# Substitutions in a minibinder against a MerR family regulator

The target is a MerR family transcriptional regulator from Bacteroidota.

Target sequence: MNTQDLISIKQLCNYYKVPQSFLDTLYEYELIEIQTFDNDVFIKKTQIRDIEKIIRLHYDLEINIEGVDVIFNLLNQIETLKLENIQLKNQLKLHNDLVKK

Starting binder sequence: SELERLMDEAADAGDPVALVTYYLLALAADDDGDPEIEERIDREYDRLIDRARRARERQRAEAARGNQ

Predicted complex (target, then binder):
Amino acid sequence: MNTQDLISIKQLCNYYKVPQSFLDTLYEYELIEIQTFDNDVFIKKTQIRDIEKIIRLHYDLEINIEGVDVIFNLLNQIETLKLENIQLKNQLKLHNDLVKK
Amino acid sequence: SELERLMDEAADAGDPVALVTYYLLALAADDDGDPEIEERIDREYDRLIDRARRARERQRAEAARGNQ
């Protein structure tokens, strides 16, 4: 396990000024993945942007965790659809390029 | 864009559901997945969150006075 890619739950809570129970709730909703190392719990740094978005939805916009869960799943669905659209456009471009030759 | 204008109006109204709705729609409207457009929408959304929070705080203060 490469610890440079991880941040402890304690560090995260201190930085964003959120209680650990909040992160426990996110884990229960499967909104974050937790890594266990040497009896401590960590989060991959790649998840920080998503956690920031969740924090702003819940604390700044006062949306309850159930609503945050729905919104975050919609964000993921939008990203998935965008990636599929890019793939389809790339396949169409490749086909058109082959026909032109 | 129309959706970014609607985001601005939602923030001024202190309406977080509308703000999030138009944010999601603005992201979805970028069919090409242009990182520059997505980053601009994210910056605008982040800025508008603070404005929406302040608008809601004003509404709560006004409602508290009206209830007394």

Every structure and binding outcome here comes from prediction, and none has been measured.

## Step 1: Gly33Ala

Predicted affinity falls with Gly33Ala, so the starting design remains the incumbent. Gly33 sits in a binder loop, just brushing the target's Lys82 and Ile86, and the alanine variant cannot be placed reliably on the target. Glycine allows backbone angles that other residues resist, and this turn may need that freedom.

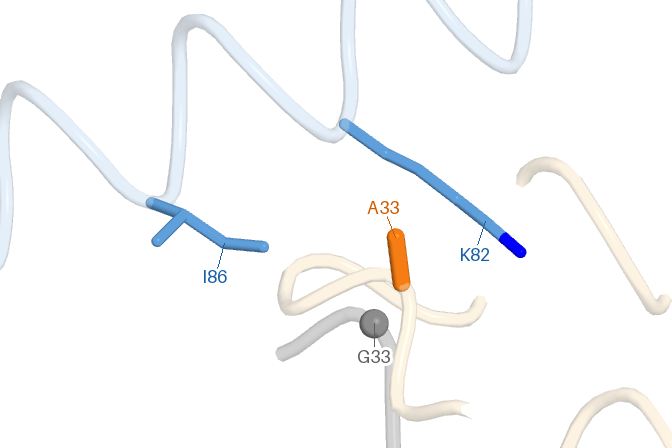
Gly33Ala overlaid on the earlier pose near target Lys82 and Ile86, with the old residue in gray, the new one in orange and target residues in blue. Each close-up shows one of several predicted models, with close polar atoms joined by dashes; the text follows the consensus of the predictions, so the two can differ.

## Step 2: Arg53Lys

Arg53Lys, in the binder's third helix, is predicted to improve binding and is carried forward. The arginine forms a salt bridge with target Asp60. Lysine keeps that bridge and also packs against the aspartate, so its slimmer side chain may fit more closely while supplying the same charge.

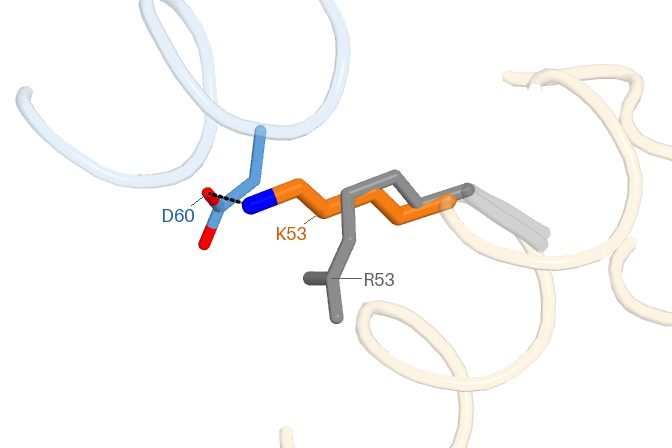
Arg53Lys beside target Asp60.

## Step 3: Glu38Arg

With Glu38Arg, predicted affinity is far lower. Glu38, on the third helix, pairs with target Lys82 while lying near the like-charged target Glu79. Arginine might seem a good partner for Glu79, but the variant has no dependable binding pose. Turning the attraction to Lys82 into repulsion probably outweighs any benefit.

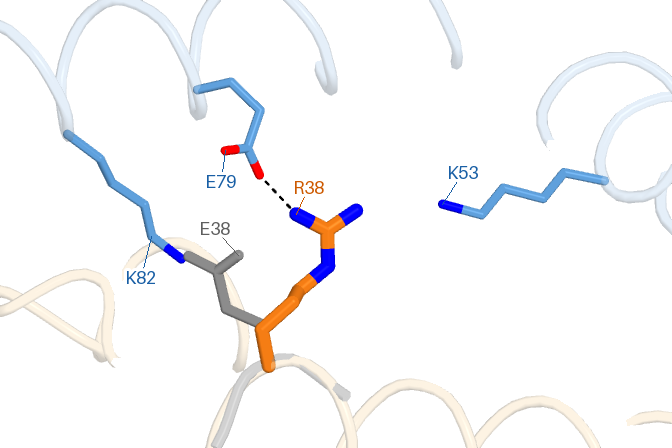
Glu38Arg with target Lys53, Glu79 and Lys82.

## Step 4: Asp50Gln

Asp50Gln is expected to hurt binding. This third-helix aspartate bridges to target Arg56 but sits close to the negative charge of target Asp60. Glutamine hydrogen-bonds to Asp60 and gives up the bridge. Binder Tyr23 also loses its hydrogen bond to target Lys53, and binder Asp46 its backbone hydrogen bond with target Arg56. Holding that arginine appears to matter more than relieving the repulsion.

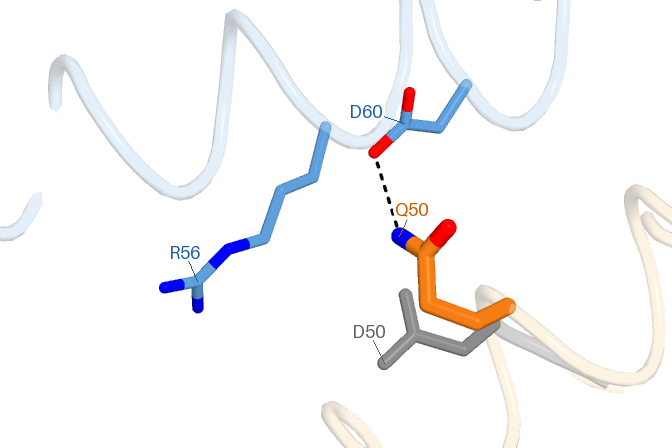
Asp50Gln with target Arg56 and Asp60.

## Step 5: Arg56Asn

Predicted affinity falls sharply with Arg56Asn. The binder's Arg56 reaches from the third helix to form a salt bridge with Glu62 in a target loop. Asparagine is neutral and much shorter, which plausibly explains why the variant finds no convincing position on the target.

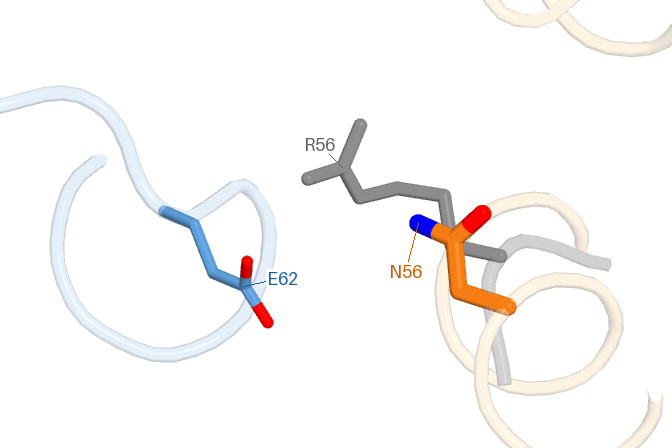
Arg56Asn overlaid on the earlier pose, near target Glu62.

## Step 6: Pro16Val

Pro16Val is predicted to impair binding. Pro16, in the binder's second helix, rests against target Leu61. Valine keeps that contact and also reaches target Ile63, so the contacts do not explain the loss. Proline's rigid ring may help set the beginning of the helix.

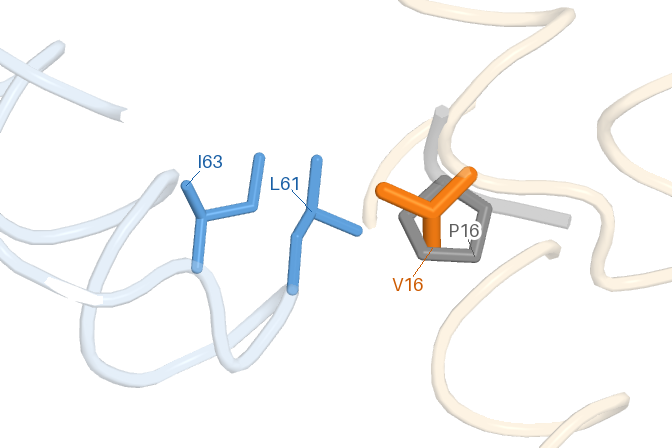
Pro16Val with target Leu61 and Ile63.

## Step 7: Asp31Val

Predicted affinity rises with Asp31Val, which joins Arg53Lys in the incumbent. Before the substitution, this loop residue only grazes target Asn85 and Lys89. Valine makes a backbone hydrogen bond with Asn85, as the aspartate does in the starting design, although binder Tyr23 loses its hydrogen bond to target Lys53. A valine side chain cannot form hydrogen bonds, so it may act by steadying a suitable loop shape.

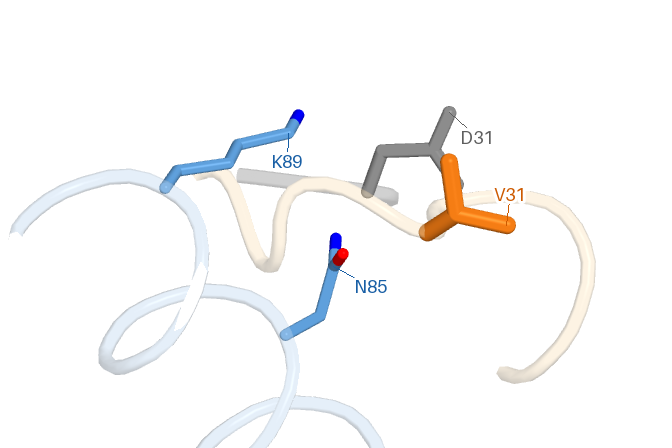
Asp31Val with target Asn85 and Lys89.

## Step 8: Glu38Asp

Glu38Asp is expected to help, and the incumbent now includes it. The shorter acid keeps the salt bridge to target Lys82 without crowding target Glu79, and binder Asp46 regains a bridge to target Arg49. Taken with the arginine variant, this suggests that position 38 needs a negative charge held clear of the neighboring target acid.

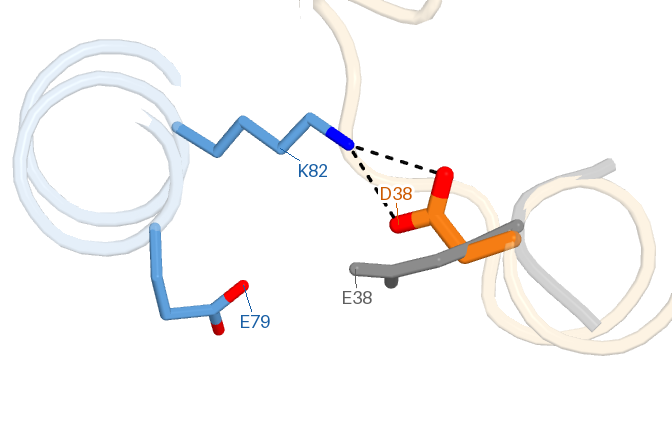
Glu38Asp with target Glu79 and Lys82.

## Step 9: Asp42Gln

Predicted affinity is much lower with Asp42Gln. In the incumbent, this third-helix aspartate forms a salt bridge with target Lys53. Glutamine is polar but uncharged, and the variant gives no trustworthy complex, which suggests that an amide is a poor stand-in for the carboxylate.

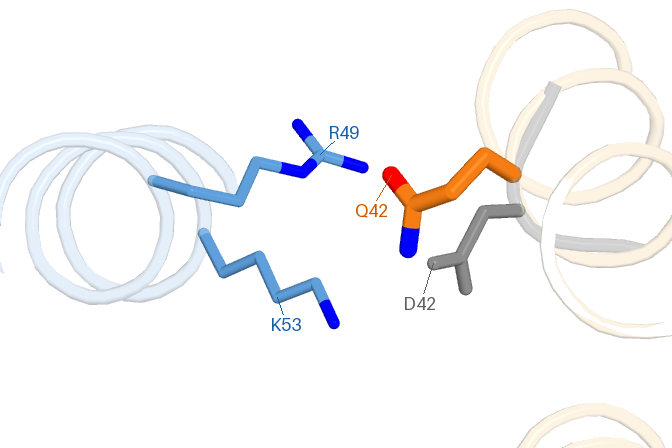
Asp42Gln overlaid on the earlier pose, with target Arg49 and Lys53.

## Step 10: Leu19Ala

Leu19Ala is predicted to impair binding severely. Leu19, on the second helix, makes only glancing contact with target Leu61, and alanine makes no lasting contact. Binder Asp50 also ceases to sit near target Asp60, which should if anything be favorable. These changes hardly account for the loss, and the leucine may instead support the binder's own fold.

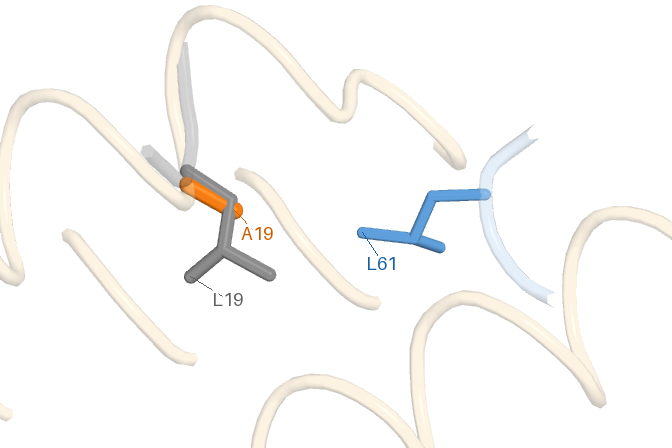
Leu19Ala near target Leu61.

## Step 11: Asp42Leu

With Asp42Leu, predicted affinity falls steeply. Leucine cannot replace the salt bridge to target Lys53, and the binder's placement becomes uncertain. A hydrocarbon side chain is probably ill suited to this basic patch of the target.

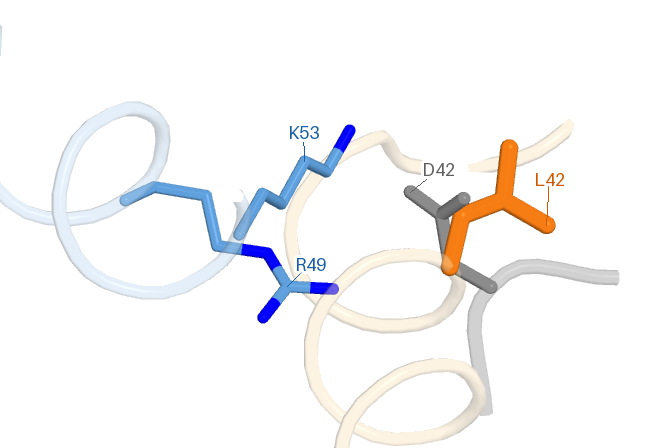
Asp42Leu overlaid on the earlier pose, with target Arg49 and Lys53.

## Step 12: Asp42Val

Asp42Val is expected to hurt, though less than glutamine or leucine. Valine makes no persistent target contact, so the bridge to target Lys53 goes, as does the one between binder Asp46 and target Arg49. All three replacements remove the charge, the likely common cause. The contacts leave open why valine costs less.

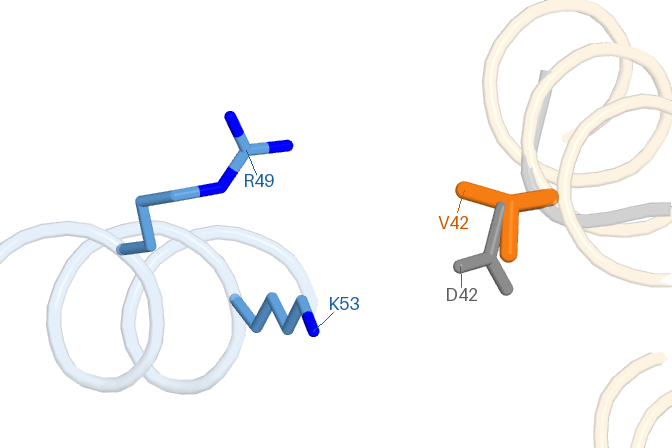
Asp42Val with target Arg49 and Lys53.

## Step 13: Ile49Lys

Predicted affinity is far lower for Ile49Lys. From the third helix, Ile49 nestles against target Arg56, Asp60 and Leu61. Lysine could in principle pair with Asp60, but no reliable pose emerges. It probably sacrifices branched, nonpolar packing while bringing a positive charge near the target's arginine.

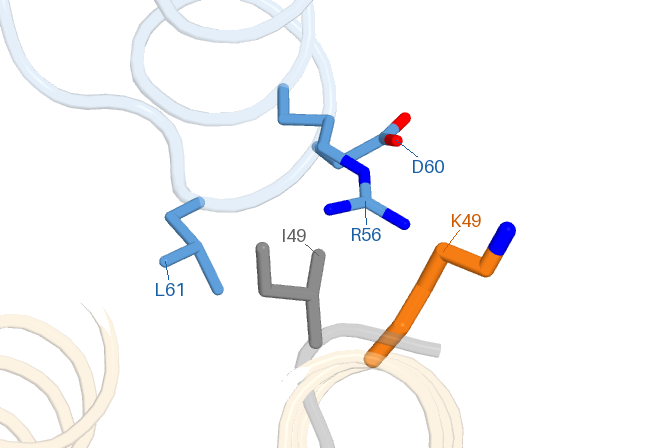
Ile49Lys with target Arg56, Asp60 and Leu61.

## Step 14: Thr21Val

Thr21Val lowers predicted affinity. Neither residue at this second-helix position stays in touch with the target, so the interface offers no explanation. The two are nearly the same shape, and the threonine hydroxyl may have a role within the binder.

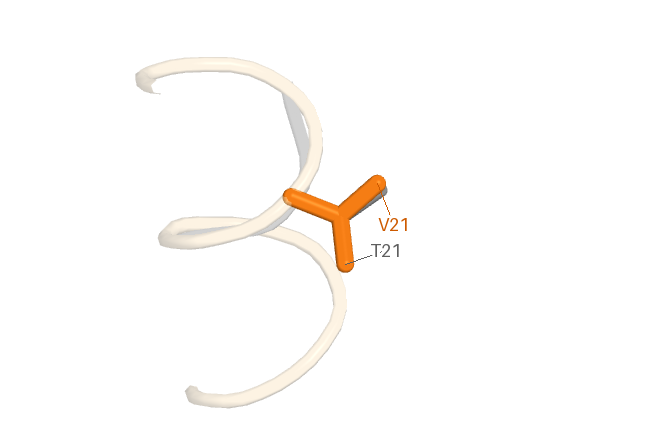
Thr21Val, with no target residue close enough to be drawn.

## Step 15: Asp30Gly

Asp30Gly is expected to hurt binding badly. Both aspartate and glycine merely skim target Lys82, so direct contact says little about why. Glycine may loosen the loop that presents the binder's Val31 and Asp32 to the target.

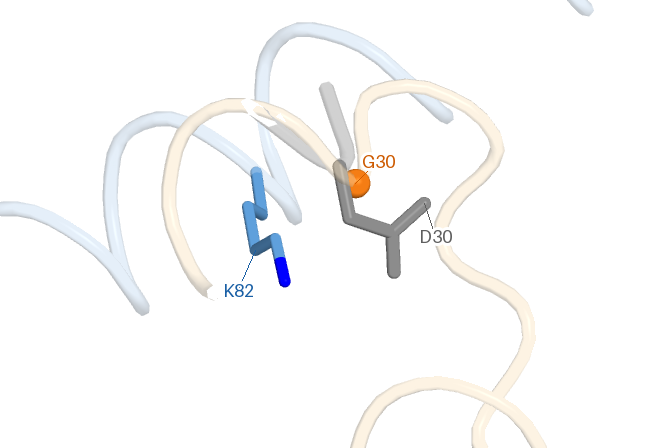
Asp30Gly near target Lys82.

## Step 16: Leu27Asp

Leu27Asp brings a large fall in predicted affinity. Leu27, late in the second helix, makes a backbone hydrogen bond with target Lys82. Despite that nearby positive charge, the aspartate variant has no well-defined pose. Aspartate favors helices less than leucine does and is costly to bury, so it may disturb this largely nonpolar helix face.

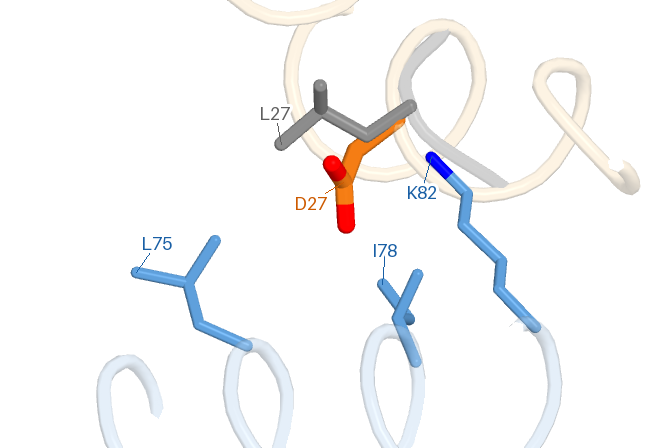
Leu27Asp overlaid on the earlier pose, with target Leu75, Ile78 and Lys82.

## Step 17: Tyr23Val

Tyr23Val is predicted to impair binding greatly. In the incumbent, this second-helix tyrosine lies against target Leu75, whereas the valine variant cannot be positioned with any certainty. The tyrosine's hydrogen bond to target Lys53 is already absent, so the likelier cause is the loss of the ring's reach and packing surface.

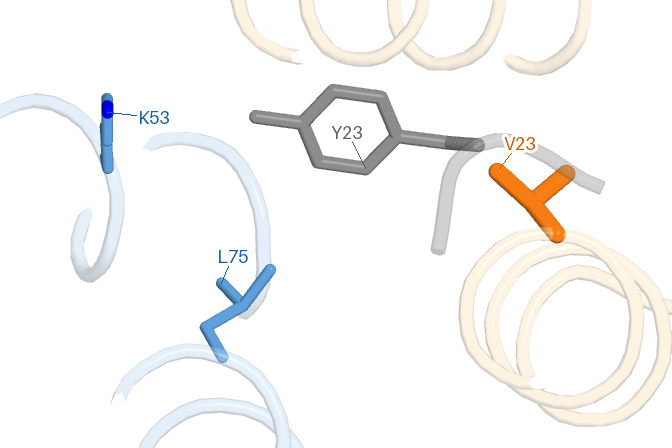
Tyr23Val with target Lys53 and Leu75.

## Step 18: Ile49Ala

Predicted affinity falls a long way with Ile49Ala. Alanine still meets target Leu61 but lacks isoleucine's packing against target Arg56 and Asp60. Binder Tyr45 now leans on Leu61 and binder Asp46 on Arg56, while the salt bridges from binder Asp46 to target Arg49 and from binder Asp50 to target Arg56 disappear. Isoleucine's bulk seems both to fill this site and to keep the surrounding charge pairs aligned.

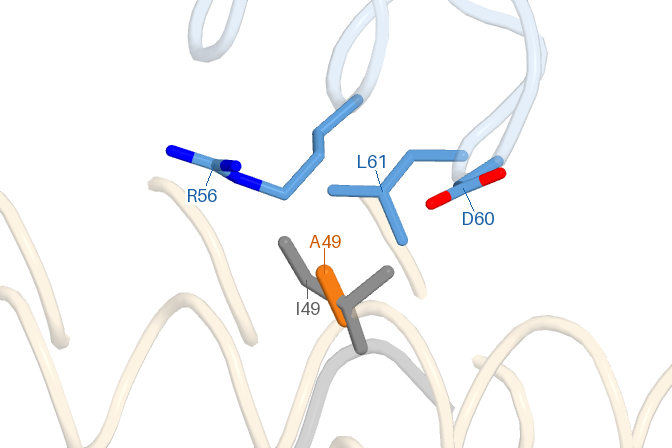
Ile49Ala with target Arg56, Asp60 and Leu61.

## Step 19: Ala28Phe

With Ala28Phe, predicted affinity is much lower, and the incumbent stands. Both side chains contact target Ile78 from the second helix, and the ring gains no new partner. That alone does not explain the loss, but the helices may approach too closely here to accommodate phenylalanine comfortably.

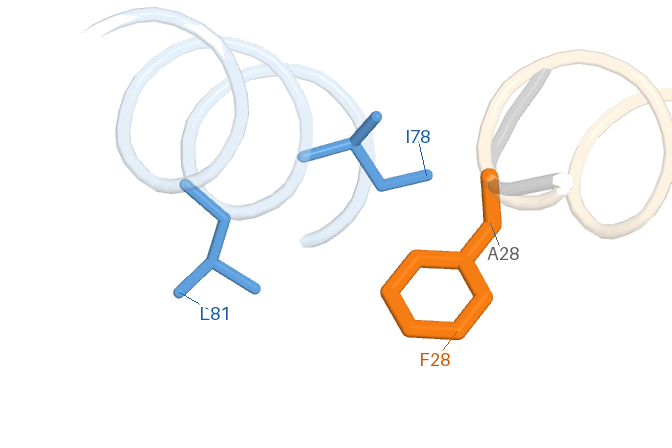
Ala28Phe with target Ile78 and Leu81.

## The final design: Asp31Val/Glu38Asp/Arg53Lys

The best design of the series carries Asp31Val/Glu38Asp/Arg53Lys. Its predicted affinity is far higher than that of the starting design, and its interface is modelled with confidence.

Final binder sequence: SELERLMDEAADAGDPVALVTYYLLALAADVDGDPEIDERIDREYDRLIDRAKRARERQRAEAARGNQ

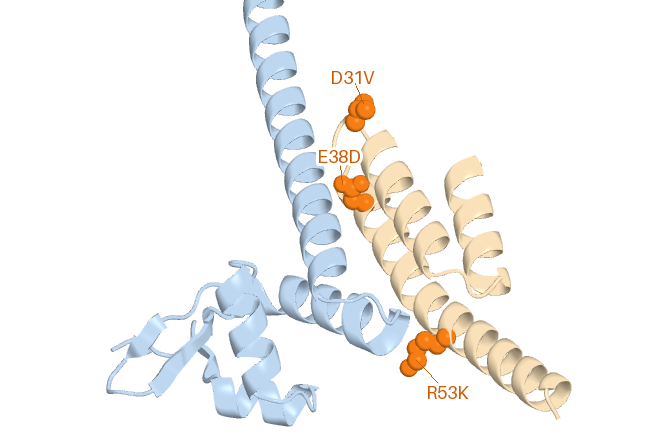
The whole final complex, with the target in pale blue, the binder in pale orange and the side chains that differ from the start as orange spheres.

## What this target wants from a binder

The predictions favor a nonpolar face on the binder's second helix. Pro16 meets target Leu61, Val20 meets target Ile71, and Tyr23, Leu24 and Ala28 together cover target Leu74, Leu75 and Ile78. The preferred pattern is a large ring at 23, a small side chain at 28 and leucine at 27, joined by a bulky hydrophobic residue at 49 on the third helix.

They also favor matched charges along that third helix. Binder aspartates 38, 42, 46 and 50 pair with target Lys82, Lys53, Arg49 and Arg56, respectively, with the shorter acid preferred at 38. Farther along, binder Lys53 pairs with target Asp60, and binder Arg56 and Arg60 with target Glu62. In the binder's loop, Val31 makes a backbone hydrogen bond with target Asn85, and Asp32 bridges to target Lys89.

The predictions argue against removing or reversing paired charges, putting a charge at 27 or 49, trimming the large packing residues or enlarging Ala28. They also favor keeping the binder's Leu19, Thr21, Asp30 and Gly33, which have little or no target contact but may maintain its shape.